# A helical minibinder against a bacterial OmpA-like domain

The target was a bacterial OmpA-like domain-containing protein, possibly represented here by a single domain. Its binding site combined helical surfaces with neighbouring loops.

Target sequence: MIDRLTVRVNFDTDKAVIRKADTGELQKAIAFVKKYPGYDISIEGHTDNVGKDKYNQALSERRAAAVKKYLVENGAANADKIKPTGYGKTRPIADNKTAEGKFRNRRVEILILSE

Starting binder, 84 residues: SNPYESYTERELEAIEREFERELERIQEKIYDVEDEYHRVKESGKDPARAAALLFRISILKNEYYRVDRRLSLVRKQLAVIRAA

Co-folded model of the target and the binder:
């Protein structure tokens, strides 16, 4: 891993549709990815702990794929360079017992790996 | 500002318990609907019902998060009172 960016995209609850209000965060993601032309990219989807493992796994995978689609459609990288992966609720970065922690866990991470 | 600033400690403790119980009830509903969603989705026979179940999950989660945020504000005010 060479670099990492955390993106807080406010998907509609339980949807993987990117909203117009999230374009600011996604412009940062485009600029970030464009700094590393030709590198392999991992996009990680994450949820909070609301809901069951199987449901959150599928949701996180759909959200990672939506961010990949957005980056490709905006010319930030080639589709074959981007691997989307969902982790459901298994990789928290904050305490799921608090509303603030849940908000922080609802995230997508973009990792720059290697050429 | 916190909308619970004018409440007494006893009132806040009662509201806290009520919100905790409400979160438990909503979480049980979410689990039930998620289970039905997976059964319907895996059958492949009724994509319209699967979509309706996704929408219902989103409504329930929005309700959950709204109550959870209010609970956090109640607990913040309780911490203020107890620190004084």
């Amino acid at each position: 891993m060479i670099d990492r960016l955390t993106v807080r995209v406010n998907f509609d609850t339980d949807k993987a549709v990117i909203r117009k209000a999230d374009t600011g965060e996604l412009q940062k993601a485009i600029a970030f990815v464009k700094k590393y032309p030709g590198y392999d990219i991992s996009i990680e989807g994450h949820t909070d702990n609301v809901g069951k493992d199987k449901y959150n796994q599928a949701l996180s995978e759909r959200r990672a794929a939506a961010v990949k689609k957005y980056l490709v459609e905006n010319g930030a990288a080639n589709a074959d360079k981007i691997k989307p992966t969902g982790y459901g609720k298994t990789r928290p970065i904050a305490d799921n017992k608090t509303a603030e922690g849940k908000f922080r866990n609802r995230r997508v991470e973009i990792l720059i790996l290697s050429e | 500002s916190n909308p619970y600033e004018s409440y007494t400690e006893r009132e806040l403790e009662a509201i806290e318990r009520e919100f905790e119980r409400e979160l438990e009830r909503i979480q049980e509903k979410i689990y039930d609907v998620e289970d039905e969603y997976h059964r319907v989705k895996e059958s492949g026979k009724d994509p319209a019902r699967a979509a309706a179940l996704l929408f219902r999950i989103s409504i329930l989660k929005n309700e959950y998060y709204r109550v959870d945020r209010r609970l956090s504000l109640v607990r913040k005010q309780l911490a203020v009172i107890r620190a004084a």

The binder's first helix lay against target Gly51, Lys52, Lys54 and Tyr55. Its second helix ran from target Tyr55 past the loop residues Thr13, Asp14, Asp48 and Val50 to the helix bearing Ala99 and Lys102.

All structures were predicted, and each mutation's effect was computed from the modelled interface rather than measured. Each candidate carried one mutation in the binder and was compared with its parent, the best design up to that point.

## 1. Methionine in place of Tyr31

Methionine in place of Tyr31 was predicted to be strongly deleterious. The tyrosine, on the first helix, had rested against target Gly51 and Lys52, whereas the mutant could not be placed reliably on the target. A flat ring may cover the exposed backbone at a glycine better than a flexible chain does.

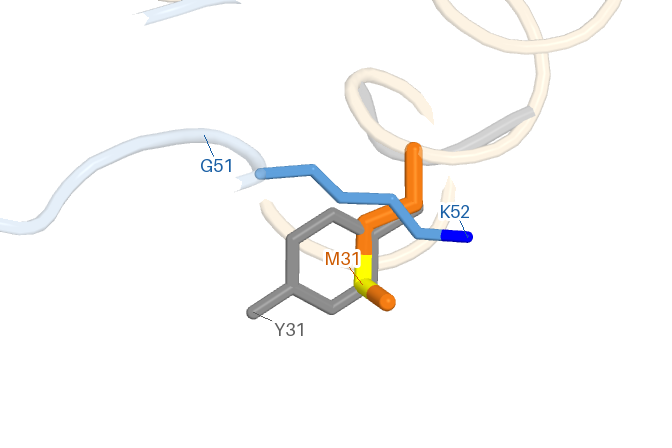
Methionine (orange) in place of Tyr31 (gray), overlaid on the parent's pose, with target Gly51 and Lys52 (blue). These views use one predicted model apiece and draw its polar contacts as dashes; only those that persist from model to model count as bonds in the text.

## 2. Asparagine in place of Asp68

With asparagine in place of Asp68, the candidate ranked far worse. The aspartate, on the second helix, had formed a salt bridge with target Lys102. Its neutral counterpart yielded no dependable complex despite being similar in size, suggesting that the charge mattered.

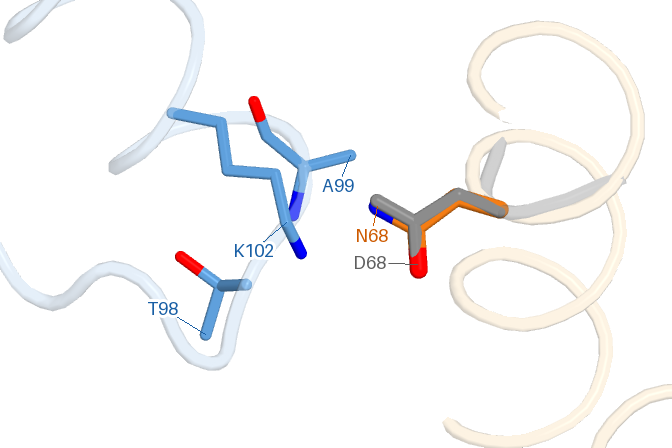
Asparagine in place of Asp68, overlaid on the parent's pose, with target Thr98, Ala99 and Lys102.

## 3. Histidine in place of Tyr37

Histidine in place of Tyr37 was expected to hurt considerably. In the parent, this first-helix tyrosine leaned on target Tyr55; after the mutation, the binder's placement was uncertain. The smaller, more polar imidazole was probably a poorer partner for that aromatic ring.

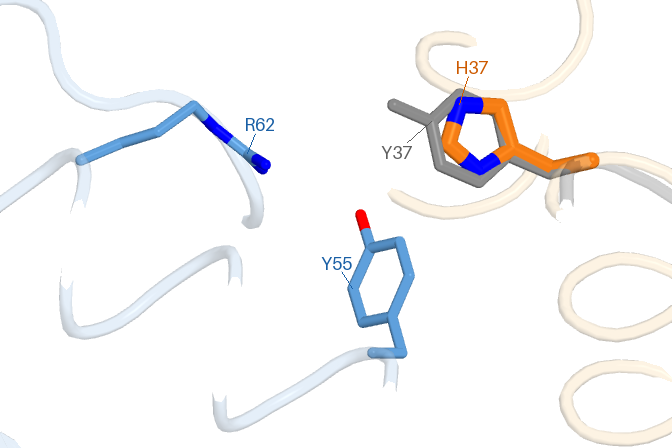
Histidine in place of Tyr37, overlaid on the parent's pose, with target Tyr55 and Arg62.

## 4. Leucine in place of Asp68

The candidate with leucine in place of Asp68 ranked far worse. Leucine could not replace the salt bridge to target Lys102, and no convincing binding mode emerged. As with asparagine, loss of the negative charge was a likely cause.

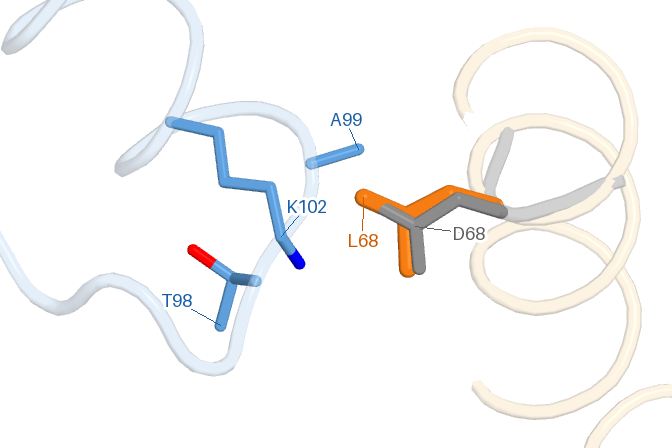
Leucine in place of Asp68, overlaid on the parent's pose, with target Thr98, Ala99 and Lys102.

## 5. Glutamine in place of Glu34

Glutamine in place of Glu34 was predicted to be beneficial, and this candidate became the parent. Like the glutamate, the glutamine reached from the first helix to touch target Gly51 and Tyr55 and hydrogen-bond to the backbone of Lys52. The unchanged contacts did not explain the gain, although a neutral amide is generally less costly to shield from water than a carboxylate.

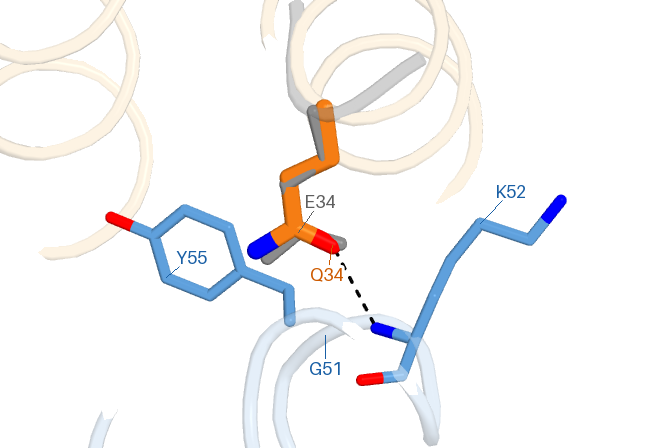
Glutamine in place of Glu34, with target Gly51, Lys52 and Tyr55.

## 6. Tyrosine in place of Leu54

Tyrosine in place of Leu54 was predicted to be neutral and was not kept. The new second-helix residue preserved the leucine's contact with target Tyr55, lay against Asp14, and hydrogen-bonded to Arg62 and the Asp14 backbone. Binder Ser58 also gained packing against target Asp14, but binder Lys61 lost its hydrogen bond to the backbone of target Val50. These changes may have offset one another.

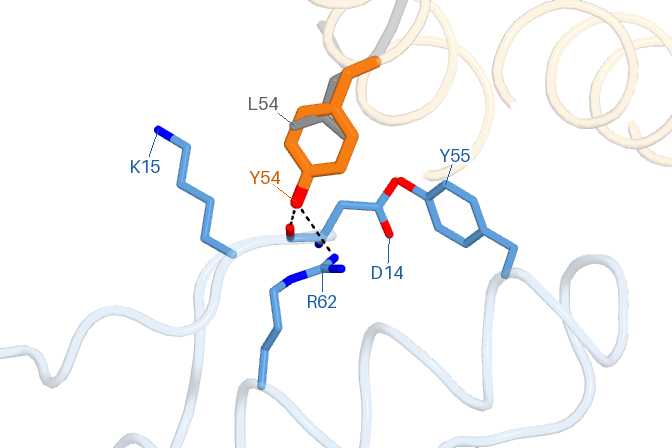
Tyrosine in place of Leu54, with target Asp14, Lys15, Tyr55 and Arg62.

## 7. Phenylalanine in place of Lys61

With phenylalanine in place of Lys61, the design was predicted to bind more weakly. From the second helix, the ring still touched target Thr13, Asp14 and Val50, but the salt bridge to Asp14 and the hydrogen bond to the Val50 backbone were gone. Packing apparently could not compensate, even with a new contact between binder Tyr65 and target Thr13.

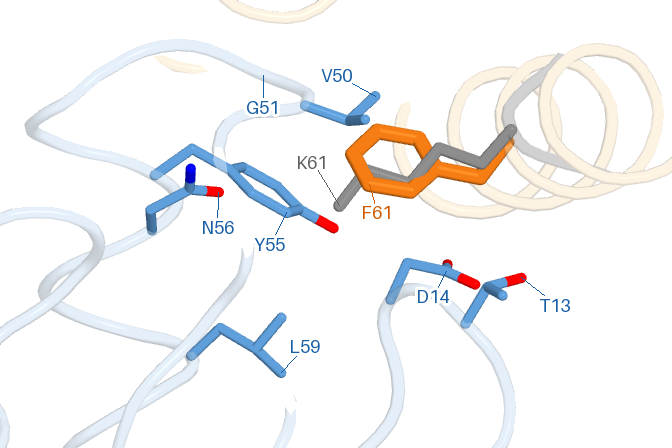
Phenylalanine in place of Lys61, with target residues including Thr13, Asp14 and Val50.

## 8. Asparagine in place of Gln34

Asparagine in place of Gln34 ranked far worse. The glutamine had fitted against target Gly51 and Tyr55 while bonding to the Lys52 backbone; the shorter amide left the complex poorly defined. Since glutamate and glutamine each made these contacts, reach seemed to be what asparagine lacked.

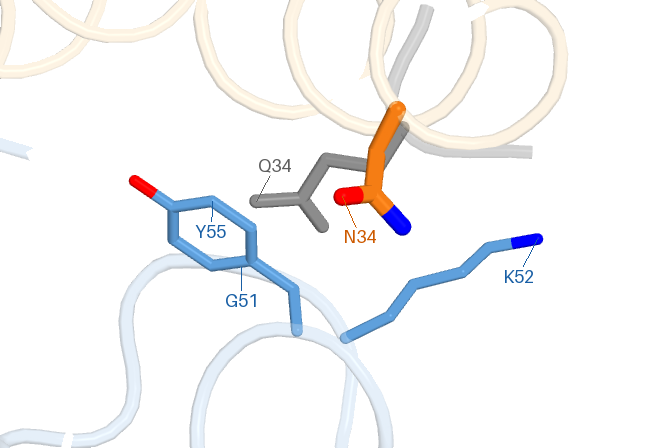
Asparagine in place of Gln34, with target Gly51, Lys52 and Tyr55.

## 9. Arginine in place of Lys61

Arginine in place of Lys61 was expected to hurt. It kept the packing and backbone hydrogen bond at target Val50, but left Thr13 and Asp14 and formed a salt bridge with Asp48 instead. Together with the phenylalanine result, this suggested that pairing with target Asp14 mattered more than positive charge alone.

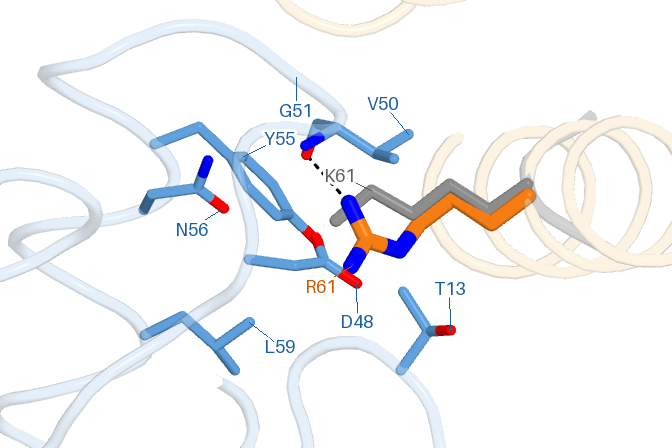
Arginine in place of Lys61, with target residues including Thr13, Asp48 and Val50.

## 10. Glutamate in place of Asp68

Glutamate in place of Asp68 was predicted to be deleterious. The salt bridge to target Lys102 survived and a contact with Ala99 appeared, so the contacts offered no clear reason. The penalty was smaller than with asparagine or leucine, consistent with a position that needed an acid and accommodated the shorter one better.

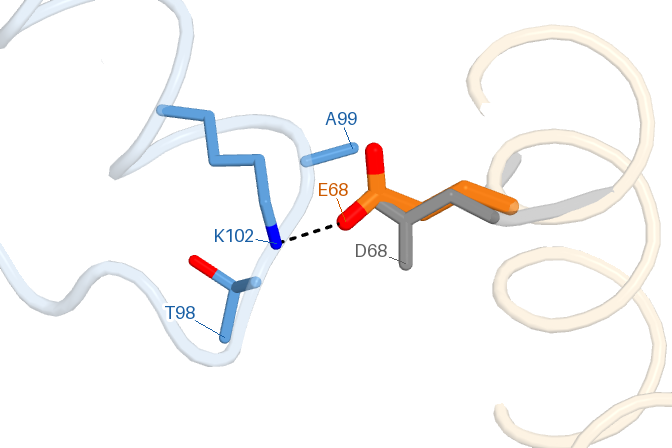
Glutamate in place of Asp68, with target Thr98, Ala99 and Lys102.

## 11. Phenylalanine in place of Tyr65

With phenylalanine in place of Tyr65, the candidate ranked far below its parent. The second-helix tyrosine had lain against target Asp48 and Val50 and hydrogen-bonded to Asp48. Removing only its hydroxyl left no trustworthy model of the complex, pointing to that bond as an anchor.

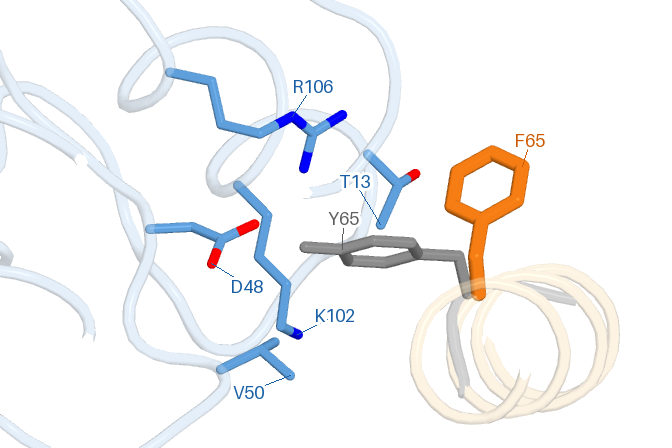
Phenylalanine in place of Tyr65, overlaid on the parent's pose, with target residues including Asp48, Val50 and Arg106.

## 12. Lysine in place of Tyr65

Lysine in place of Tyr65 was expected to hurt severely. Although lysine could in principle pair with target Asp48, the binder found no well-defined position. The tyrosine's ring and hydroxyl were probably needed together, and a positive charge may have been unwelcome near target Lys102 and Arg106.

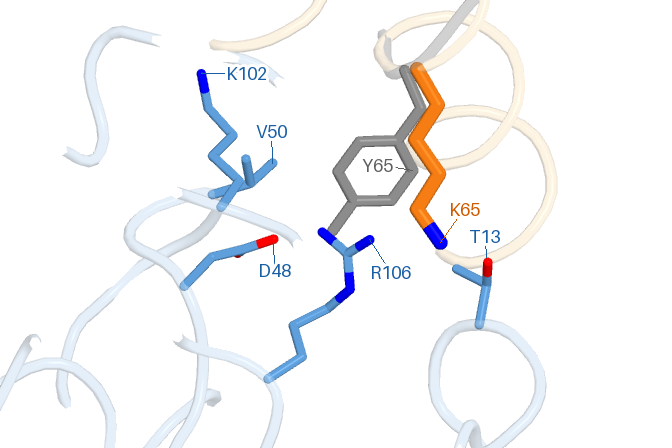
Lysine in place of Tyr65, overlaid on the parent's pose, with target residues including Asp48, Lys102 and Arg106.

## 13. Phenylalanine in place of His38

The candidate with phenylalanine in place of His38 was predicted to bind more tightly, and the mutation was carried forward alongside Gln34. In the parent, this first-helix histidine packed only against target Lys54, whereas phenylalanine engaged Tyr55 as well. The larger, nonpolar ring plausibly better suited the lysine's hydrocarbon stem and the adjacent aromatic surface.

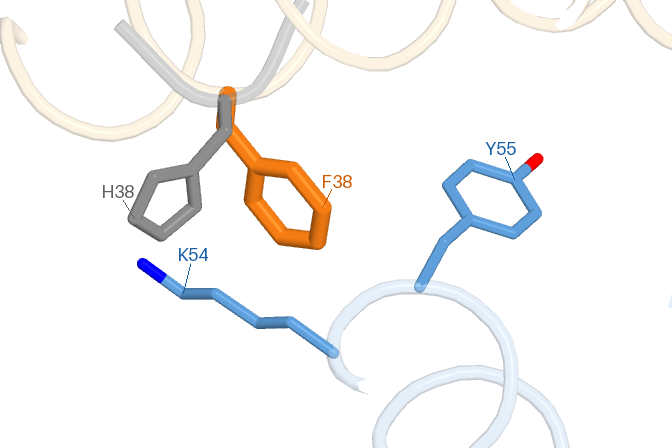
Phenylalanine in place of His38, with target Lys54 and Tyr55.

## 14. Aspartate in place of Ser72

Aspartate in place of Ser72 ranked better, giving a new parent. Lying late in the second helix, it retained the serine's hydrogen bond to the backbone of target Ala99 and added packing against Thr98 and Ala99. Binder Asn62 meanwhile lost its packing against target Thr13. Because target Ala99 began a helix, where backbone NH groups tend to be exposed, a carboxylate may have been especially suitable.

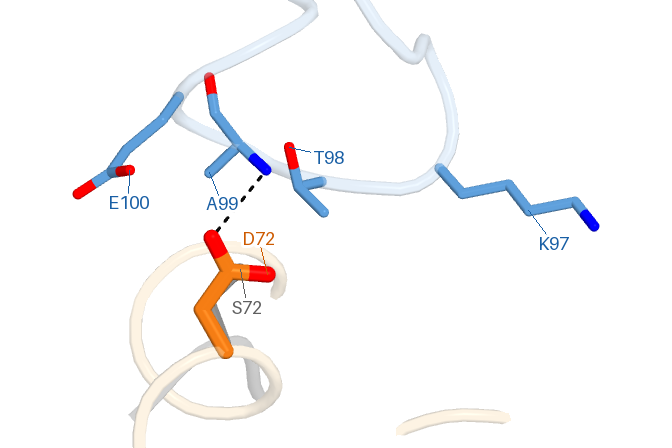
Aspartate in place of Ser72, with target Lys97, Thr98, Ala99 and Glu100.

## 15. Asparagine in place of Gln27

Asparagine in place of Gln27 left the ranking essentially unchanged, and the parent was retained. The first-helix glutamine had made no persistent contact, and asparagine only grazed target Val50 and Gly51, as might be expected at the edge of an interface.

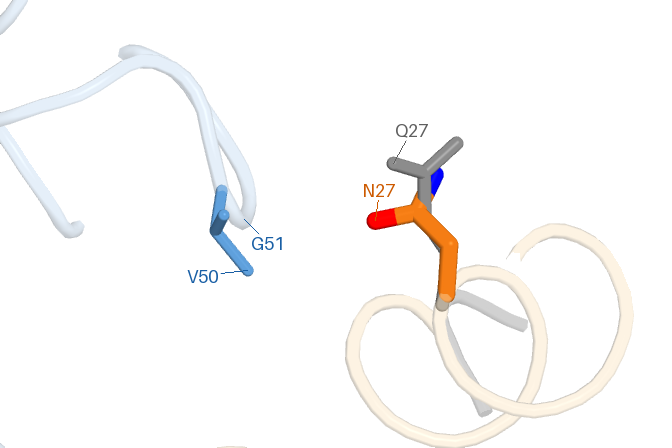
Asparagine in place of Gln27, with target Val50 and Gly51.

## 16. Aspartate in place of Glu42

Aspartate in place of Glu42 was predicted to be neutral and was not adopted. The first-helix glutamate had formed a salt bridge with target Lys54, which the shorter acid scarcely reached. That bridge apparently contributed little, as is common for ion pairs exposed to water.

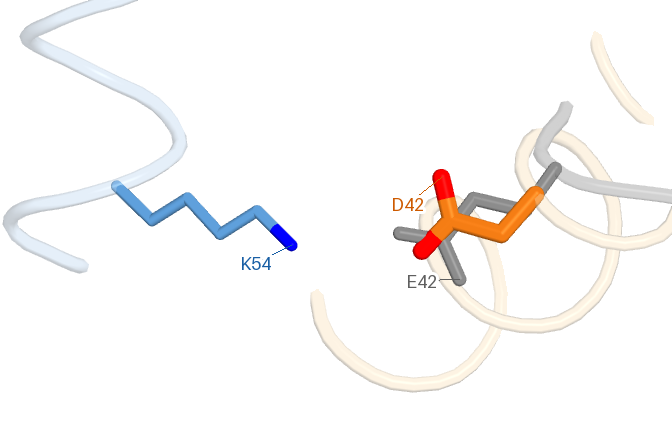
Aspartate in place of Glu42, with target Lys54.

## The resulting design and the target's preferences

The best design was candidate 14, combining glutamine in place of Glu34, phenylalanine in place of His38 and aspartate in place of Ser72. It ranked far better than the starting binder, and its interface was predicted with confidence.

Final sequence: SNPYESYTERELEAIEREFERELERIQEKIYDVQDEYFRVKESGKDPARAAALLFRISILKNEYYRVDRRLDLVRKQLAVIRAA

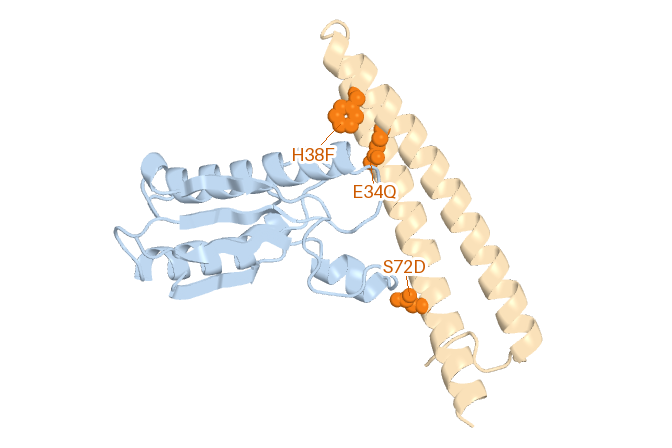
The final complex, with the target in pale blue, the binder in pale orange and side chains differing from the start as orange spheres.

On the binder's first helix, the predictions favoured aromatic residues along the target stretch from Gly51 to Tyr55: tyrosine at positions 31 and 37 and phenylalanine at 38. Position 34 did best with a neutral amide long enough to reach the backbone of target Lys52.

On the second helix, they favoured closely matched polar groups: Lys61 for target Asp14, Tyr65 for target Asp48, Asp68 for target Lys102, and Asp72 for the backbone of target Ala99.

They disfavoured methionine at binder position 31, histidine at 37, a shorter amide at 34, removal of the hydroxyl or ring at 65, and loss of charge at 68. Even charge-preserving mutations at 61 and 68 were expected to hurt. Positions 27, 42 and 54 tolerated the mutations tried without predicted benefit, so added contacts alone were a poor guide to improvement.